# Shaping a nanobody against a GIY-YIG domain-containing protein

Our target was a bacterial GIY-YIG domain-containing protein.

Target sequence: MTWYFYVVQTVKGALYAGITTNVRRRYHEHVTGSRKAAKFLRANPPSKLVFKCRIGSRSLALKVEYRFKRLPKRSKEAIIRTGVLHFDRKSGEIQQ

Starting nanobody, numbered sequentially along its chain: EVQLVESGGGLVQAGGSLRLSCVASGIDFDDVYNAWYRQPPGNERDWVATISFIGINYADSVKGRFTVSRDNAKNTLYLQMNSLEPEDTATYYCWDNSNQIWGQGTLVTVSS

Computed backbone of the complex, before any changes:
């Protein structure tokens, strides 16, 4: 089962990061505001999907998600703007 | 195994044009996220352009001069470089986000 890392931008411009095996399904759950949607996105309506990247294992995807969430705002914005994410496939450390 | 192979580099006069290719093998078309980077002599790799599910983005220094396109039938990405300047001299690399791999690079030299 292949896991993806993705980022959603809210109507007010905030970023939400997550992991899933199916980005289209998960994004649709967030957009519709169903009980499956993340609490943050029910309170802060999603505007668009701004990034996705195939990772592989759930364990590696969780590490990448954790590292992304701890990046400086400028670094998160650069990843969104360029559309690229460099990470170590063993540790999940985000490079640059 | 996943491989990216760049080609099309060479020597070109300032003001000229060149088209680079990046051929992917071992990658599913659905998941091809590619970026072009370049590394000028003695410098770090700089991002040039990305093609993704949301569109195509360019670095400010190449906007309006470079164009990324894709031919799914050939599993190939292209970088069309027009109005080349000596500052565009670099080794150009293709990058795949999903597999976190680089190609070998192709050298572009722009002479004045």
């Amino acid at each position: 089962m292949t896991w993806y890392f993705y980022v959603v931008q809210t109507v007010k411009g905030a970023l939400y990061a997550g992991i899933t095996t199916n980005v289209r399904r998960r994004y649709h759950e967030h957009v519709t505001g169903s009980r499956k949607a993340a609490k943050f996105l029910r309170a802060n309506p999603p505007s668009k999907l701004v990034f996705k990247c195939r990772i592989g294992s759930r364990s590696l995807a969780l590490k990448v998600e954790y590292r992304f969430k701890r990046l400086p705002k400028r670094s998160k914005e650069a990843i969104i703007r360029t559309g690229v994410l460099h990470f170590d496939r063993k540790s999940g450390e985000i490079q640059q | 195994e996943v491989q990216l192979v760049e080609s099309g580099g060479g020597l070109v006069q300032a003001g000229g044009s060149l088209r680079l290719s990046c051929v992917a093998s071992g990658i599913d078309f659905d998941d091809v996220y590619n970026a072009w980077y370049r590394q000028p002599p003695g410098n770090e790799r700089d991002w040039v352009a990305t093609i993704s599910f949301i569109g195509i983005n360019y670095a400010d220094s190449v906007k309006g001069r470079f164009t990324v396109s894709r031919d799914n039938a050939k599993n190939t990405l292209y970088l069309q470089m027009n109005s080349l300047e000596p500052e565009d001299t670099a080794t150009y690399y293709c990058w795949d986000n999903s597999n976190q791999i680089w190609g070998q690079g192709t050298l572009v030299t722009v002479s004045s």

Every structure and binding outcome here was computed, and only experiments could confirm them.

## Around the three binding loops

The first mutant changed the binder's Asp31 to Leu, in CDR1, and it ranked far lower than the starting design. The aspartate had made no lasting contact with the target, and with leucine the complex could not be placed reliably. Putting a greasy side chain on a probably solvent-facing loop may have been unfavorable, but no lost contact explained the drop. The starting design remained the incumbent, our best so far.

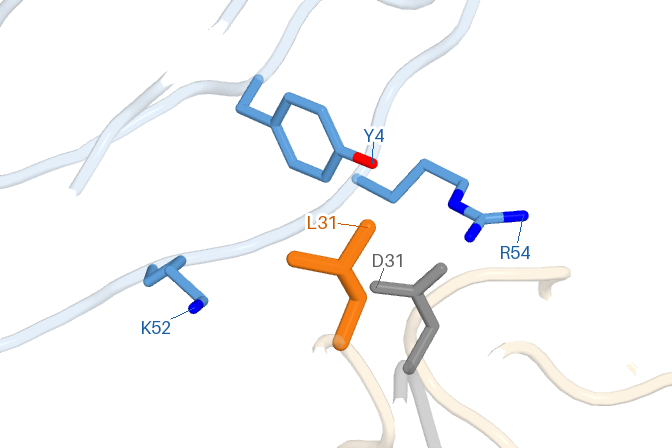
Asp31 to Leu, with the old side chain in gray, the new one in orange, and target residues Tyr4, Lys52 and Arg54 in blue. These views use one predicted model apiece and draw its polar contacts as dashes; some don't hold up in repeat predictions, and the text doesn't count them.

In CDR3, the substitution Ser98 to Tyr came out ahead in the prediction. Serine had used its backbone to hydrogen-bond with the target's Arg89. Tyrosine kept that bond and also rested against the target's Arg54, plausibly because a flat aromatic ring suits the long side chain of arginine.

Elsewhere, the binder's Tyr33 gained contact with target Cys53, its Thr50 stopped packing against target Thr82, and its Asn97 lost both contact with target Val84 and a hydrogen bond to the backbone of target Leu85. Tyr98 was carried forward.

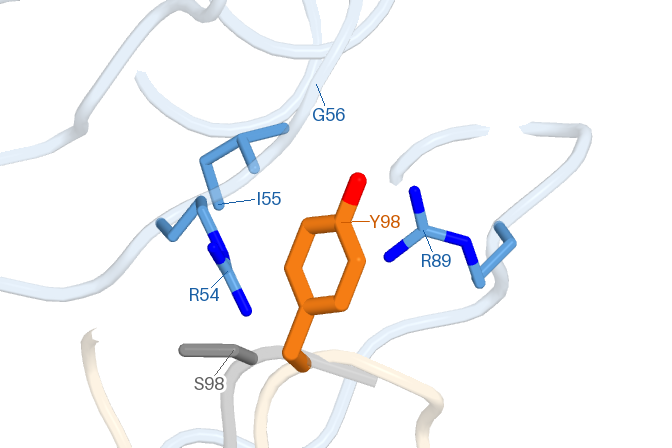
Ser98 to Tyr, beside target residues Arg54, Ile55, Gly56 and Arg89.

Next came Asn57 to Tyr, in CDR2, which ranked far below the new incumbent. Asparagine had formed a hydrogen bond to the backbone of the target's Arg81, whereas tyrosine only grazed Arg81 and Thr82. A backbone group has little freedom to move toward a new partner, so the much longer side chain probably had the wrong reach. Asn57 stayed.

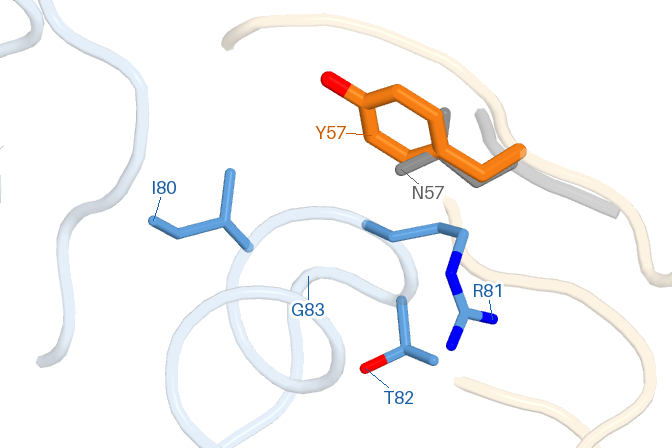
Asn57 to Tyr, with target residues Ile80, Arg81, Thr82 and Gly83.

A double mutant combined Ile54 to Leu in CDR2 with Trp95 to Phe in CDR3, and it ranked higher. Isoleucine had only brushed the target's strand residues Leu49, Val50 and Phe51, while leucine settled against them. At position 95, the incumbent's tryptophan had leaned on target His86, and phenylalanine reached both His86 and Val84.

Either substitution could have improved the nonpolar fit, and this mutant alone could not divide the credit. Both entered the incumbent.

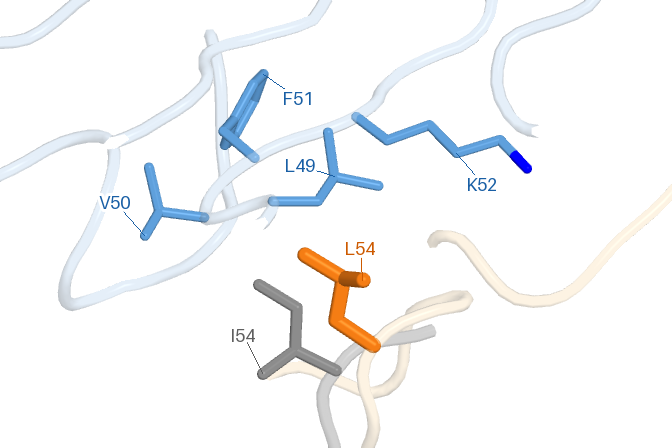
Ile54 to Leu, alongside target residues Leu49, Val50, Phe51 and Lys52.

With Asn97 to Tyr, in CDR3, the design came out far behind in the prediction. Asparagine had been in only glancing contact with the target's Cys53, Val84, Leu85 and Phe87. The tyrosine mutant gave no dependable binding arrangement, so there were no new contacts to interpret. Perhaps a large ring could not be accommodated among so many neighbors. The substitution was dropped.

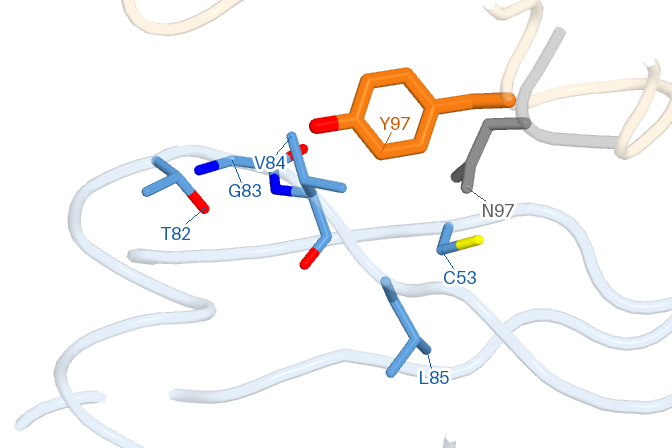
Asn97 to Tyr, among target residues Cys53, Thr82, Gly83, Val84 and Leu85.

## CDR2, between the target's helix and strand

Changing the binder's Asn57 to Phe produced a mutant that ranked far lower. Phenylalanine had no polar side-chain group to replace the hydrogen bond to the backbone of target Arg81, and the nanobody's placement became uncertain. As with tyrosine, an aromatic ring seemed a poor match for this end of the target's helix.

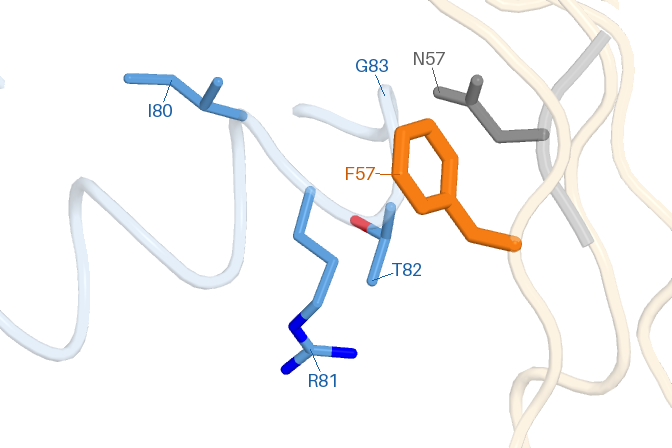
Asn57 to Phe, near target residues Ile80, Arg81, Thr82 and Gly83.

At the same position, Asn57 to Ser ranked lower, though less severely than the aromatic mutants. Serine made only faint contact with target Arg81, and the backbone hydrogen bond was gone. Nearby, the binder's Phe53 took over contact with target Phe51 from Leu54.

Serine was polar but probably too short. Taken together, the three mutants suggested that this site needed both hydrogen-bonding ability and a suitable length, and the incumbent kept its asparagine.

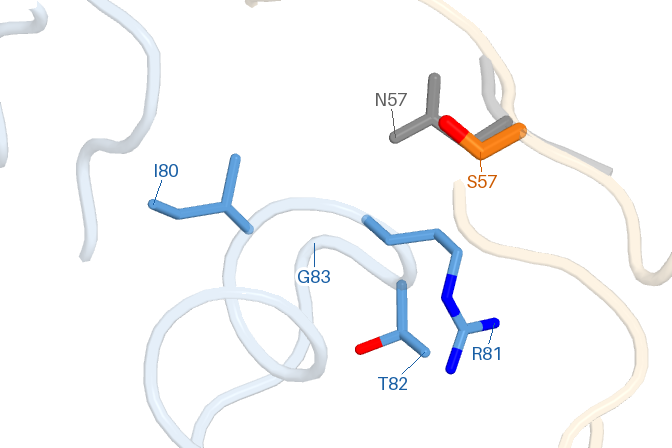
Asn57 to Ser, shown with the target segment from Ile80 to Gly83.

The next CDR2 substitution, Phe53 to Asp, came out ahead in the prediction. Phenylalanine had lain against the target's Lys52. Aspartate preserved that contact and added a salt bridge, while the binder's Leu54 shifted from target Val50 toward Lys52.

Lysine offered a hydrocarbon stem with a positive tip, and the likely gain came from meeting that tip with a negative charge. Asp53 joined the incumbent.

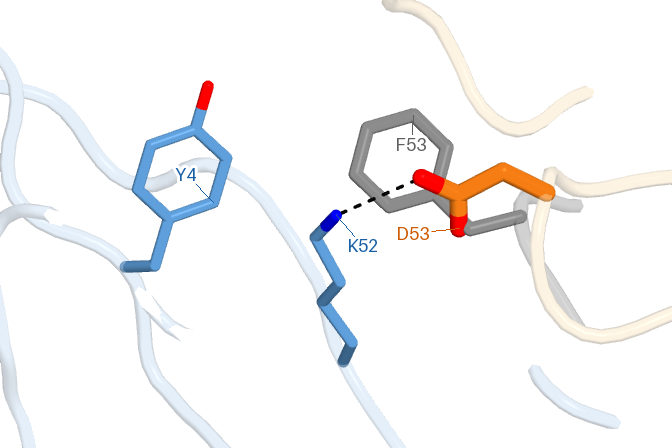
Phe53 to Asp, with target residues Tyr4 and Lys52.

## The surfaces around the target's His86 and Lys52

In CDR3, Phe95 to Trp restored the starting residue, and the mutant ranked lower. Both rings sat against the target's Val84 and His86, so the contacts did not account for the difference, although the smaller ring may have fitted more comfortably. This mutant did isolate one half of the earlier double substitution: in the current background, phenylalanine was preferred in its own right, and it was retained.

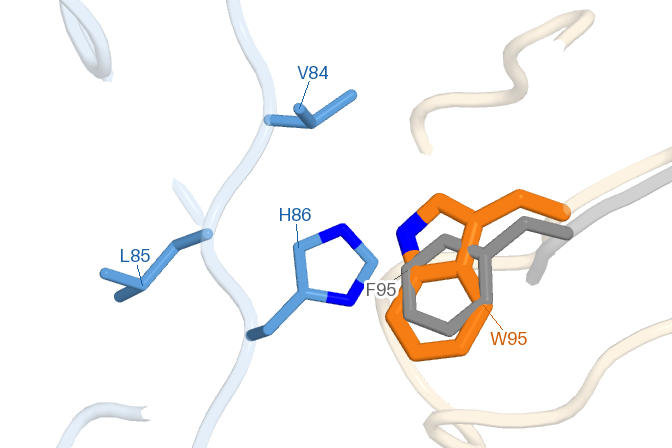
Phe95 to Trp, next to target residues Val84, Leu85 and His86.

Lengthening the binder's Asp53 to Glu left the ranking about the same. Glutamate kept the salt bridge to target Lys52, although neither it nor the binder's Tyr33 still packed against that lysine. This suggested that the negative charge mattered more than the exact length of the side chain carrying it. The incumbent kept Asp53.

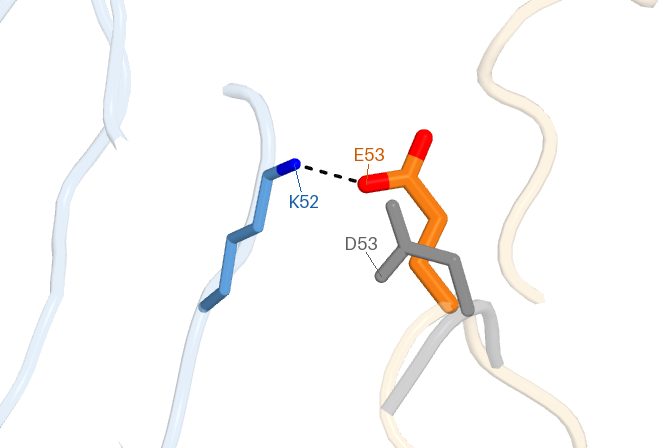
Asp53 to Glu, with the target's Lys52.

Next door, Leu54 to Ile came out roughly level with the incumbent. Both isomers nestled against the target's Leu49, Phe51 and Lys52, so this patch apparently accepted either branching pattern. Read with the result at position 95, that pointed to Phe95 as the likelier source of the double mutant's gain, though the background had changed since then. Leu54 stayed.

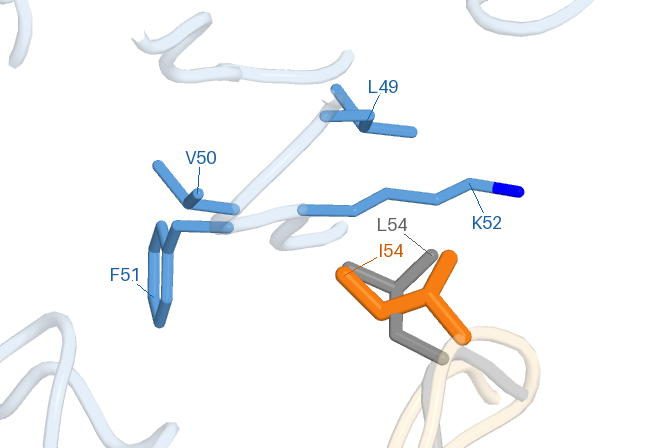
Leu54 to Ile, beside target residues Leu49, Val50, Phe51 and Lys52.

## CDR1, its neighbors and the target's backbone

Back in CDR1, Asp31 to Lys made no appreciable difference to the ranking. By this stage, the aspartate had a hydrogen bond to target Tyr4 and a salt bridge with target Arg54. Lysine held no persistent contact, and the binder's Thr50 also lost touch with target Val84.

Those interactions evidently added little on balance, perhaps because water competed well for the polar groups. Since either charge was tolerated while leucine had fared badly in the starting design, keeping this position hydrophilic may have been what mattered. Asp31 was retained.

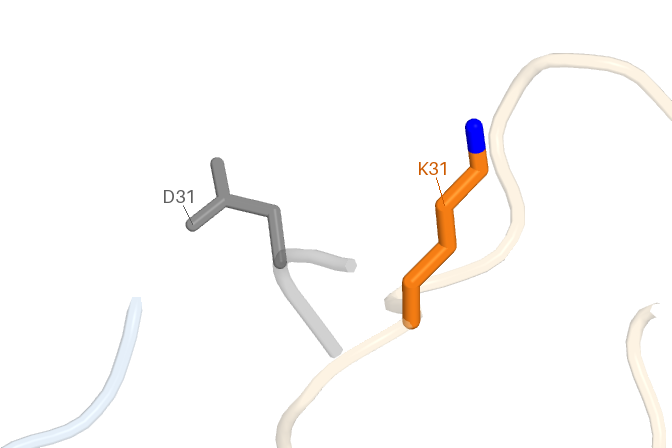
Asp31 to Lys, with the old binder laid onto the new pose and no target residue close enough to be drawn.

Two residues along, Tyr33 to Asn ranked higher than the incumbent. Tyrosine had rested against the target's Lys52 and Cys53. Asparagine kept the Cys53 contact and formed hydrogen bonds to the backbones of target Lys52 and Gly83. The binder's Asp31 also gained packing against target Tyr4, while its Asp53 lost packing against Lys52 but kept the salt bridge.

The compact amide thus linked a target strand to a target loop, which probably outweighed the loss of the ring. Asn33 was carried forward.

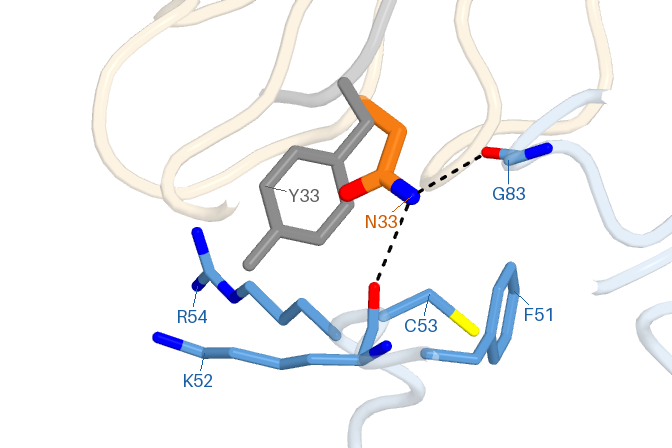
Tyr33 to Asn, among target residues Phe51, Lys52, Cys53, Arg54 and Gly83.

In CDR3, Asn97 to Arg came out behind in the prediction. In this incumbent, Asn97 hydrogen-bonded to the backbone of target Leu85. Arginine reached instead to the backbones of Lys52 and Gly83, the very target residues that Asn33 was using. The binder's Asn33 lost its bond to Lys52 and its Asp31 lost hold of target Tyr4, although Tyr98 gained packing against target Arg89.

The long side chain seemed to compete with a neighbor for the same partners. Like tyrosine before it, arginine may have been too large for the position, and Asn97 stayed.

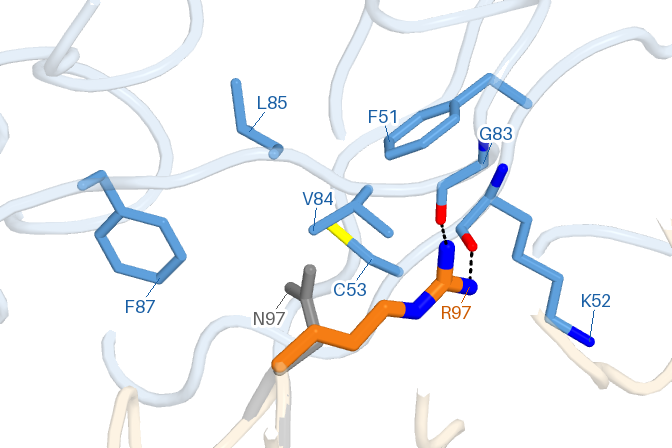
Asn97 to Arg, with target residues including Lys52, Gly83 and Leu85.

Another double mutant paired Asn33 to Lys in CDR1 with Thr50 to Asn in CDR2, and it ranked lower. Lysine kept the hydrogen bonds to the backbones of target Lys52 and Gly83, and lay against Phe51 and Gly83 in place of Cys53. Asparagine at position 50 preserved threonine's contacts with target Gly83 and Val84 but lost its bond to the Thr82 backbone.

Farther out, the binder's Asn57 lost its bond to target Arg81 and its Asp31 parted from target Tyr4, while Tyr98 gained packing against target Arg89. Weaker anchoring at the helix end was a plausible cause, but neither substitution could be blamed alone. Neither was kept.

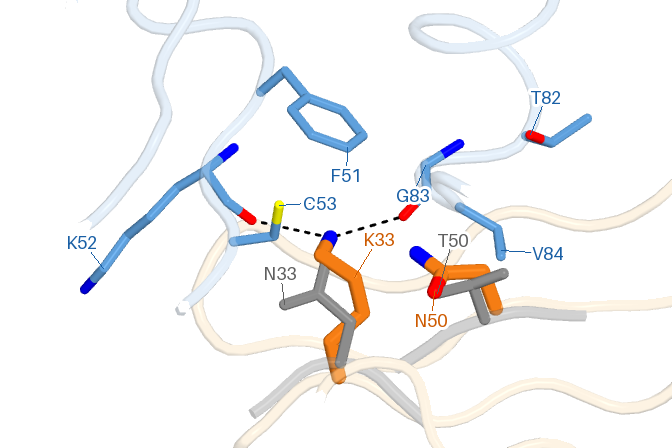
Asn33 to Lys and Thr50 to Asn, with target residues Phe51 to Cys53 and Thr82 to Val84.

In CDR2, the mutant Ile56 to Leu ranked about even with the incumbent. Neither side chain engaged the target in a sustained way, so exchanging these similar hydrophobic residues presumably left the interface much as it was. Ile56 remained.

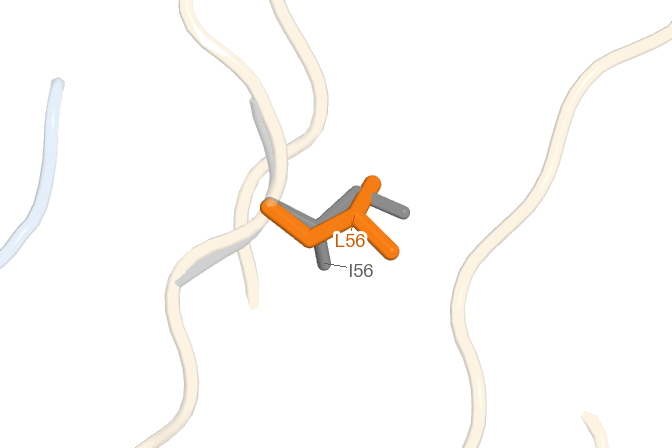
Ile56 to Leu, with no target residue near enough to be shown.

## The whole interface

The best design overall was the incumbent established by Tyr33 to Asn, which also carried Phe53 to Asp, Ile54 to Leu, Trp95 to Phe and Ser98 to Tyr. It ranked far higher than the starting nanobody, and its interface was predicted with confidence.

Final sequence: EVQLVESGGGLVQAGGSLRLSCVASGIDFDDVNNAWYRQPPGNERDWVATISDLGINYADSVKGRFTVSRDNAKNTLYLQMNSLEPEDTATYYCFDNYNQIWGQGTLVTVSS

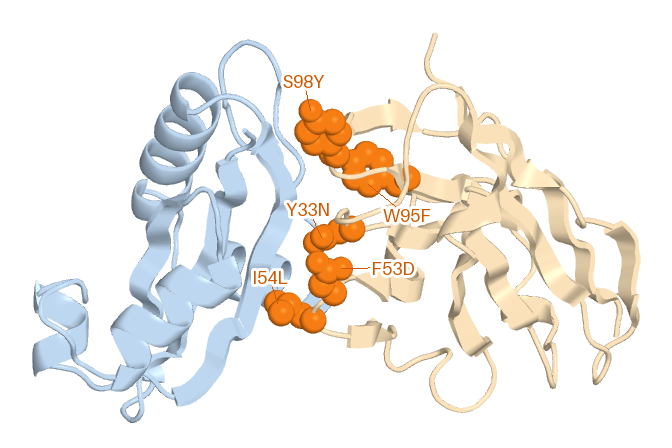
The whole final complex, with the target in pale blue, the binder in pale orange and the side chains that differ from the start as orange spheres.

So what did this target want from a binder? The predictions favored compact polar side chains that could meet its exposed backbone. The binder's Asn33 bridged target Lys52 and Gly83, its Asn57 reached target Arg81, and its Asn97 bonded to target Leu85. The binder's Thr50 did similar work at target Thr82, though it was never changed alone.

Around those bonds, the predictions favored an acid, Asp or Glu, at binder position 53 opposite target Lys52. They preferred Phe to Trp at position 95, against target Val84 and His86, and Tyr to Ser at position 98, against target Arg54 and Ile55. Either Leu or Ile served at position 54, beside target Leu49 and Phe51. The binder's Tyr37, Trp47, Gln100 and Trp102 also engaged the target stretch from Thr82 to Arg89, but no alternatives were tested there.

The predictions argued against aromatic rings or a short serine at binder position 57, bulky side chains at 97, and the pairing of Lys33 with Asn50. They also disfavored leucine at 31, where either charge was accepted. Overall, they favored adding contacts where the main hydrogen bonds to the target's backbone could largely stay in place.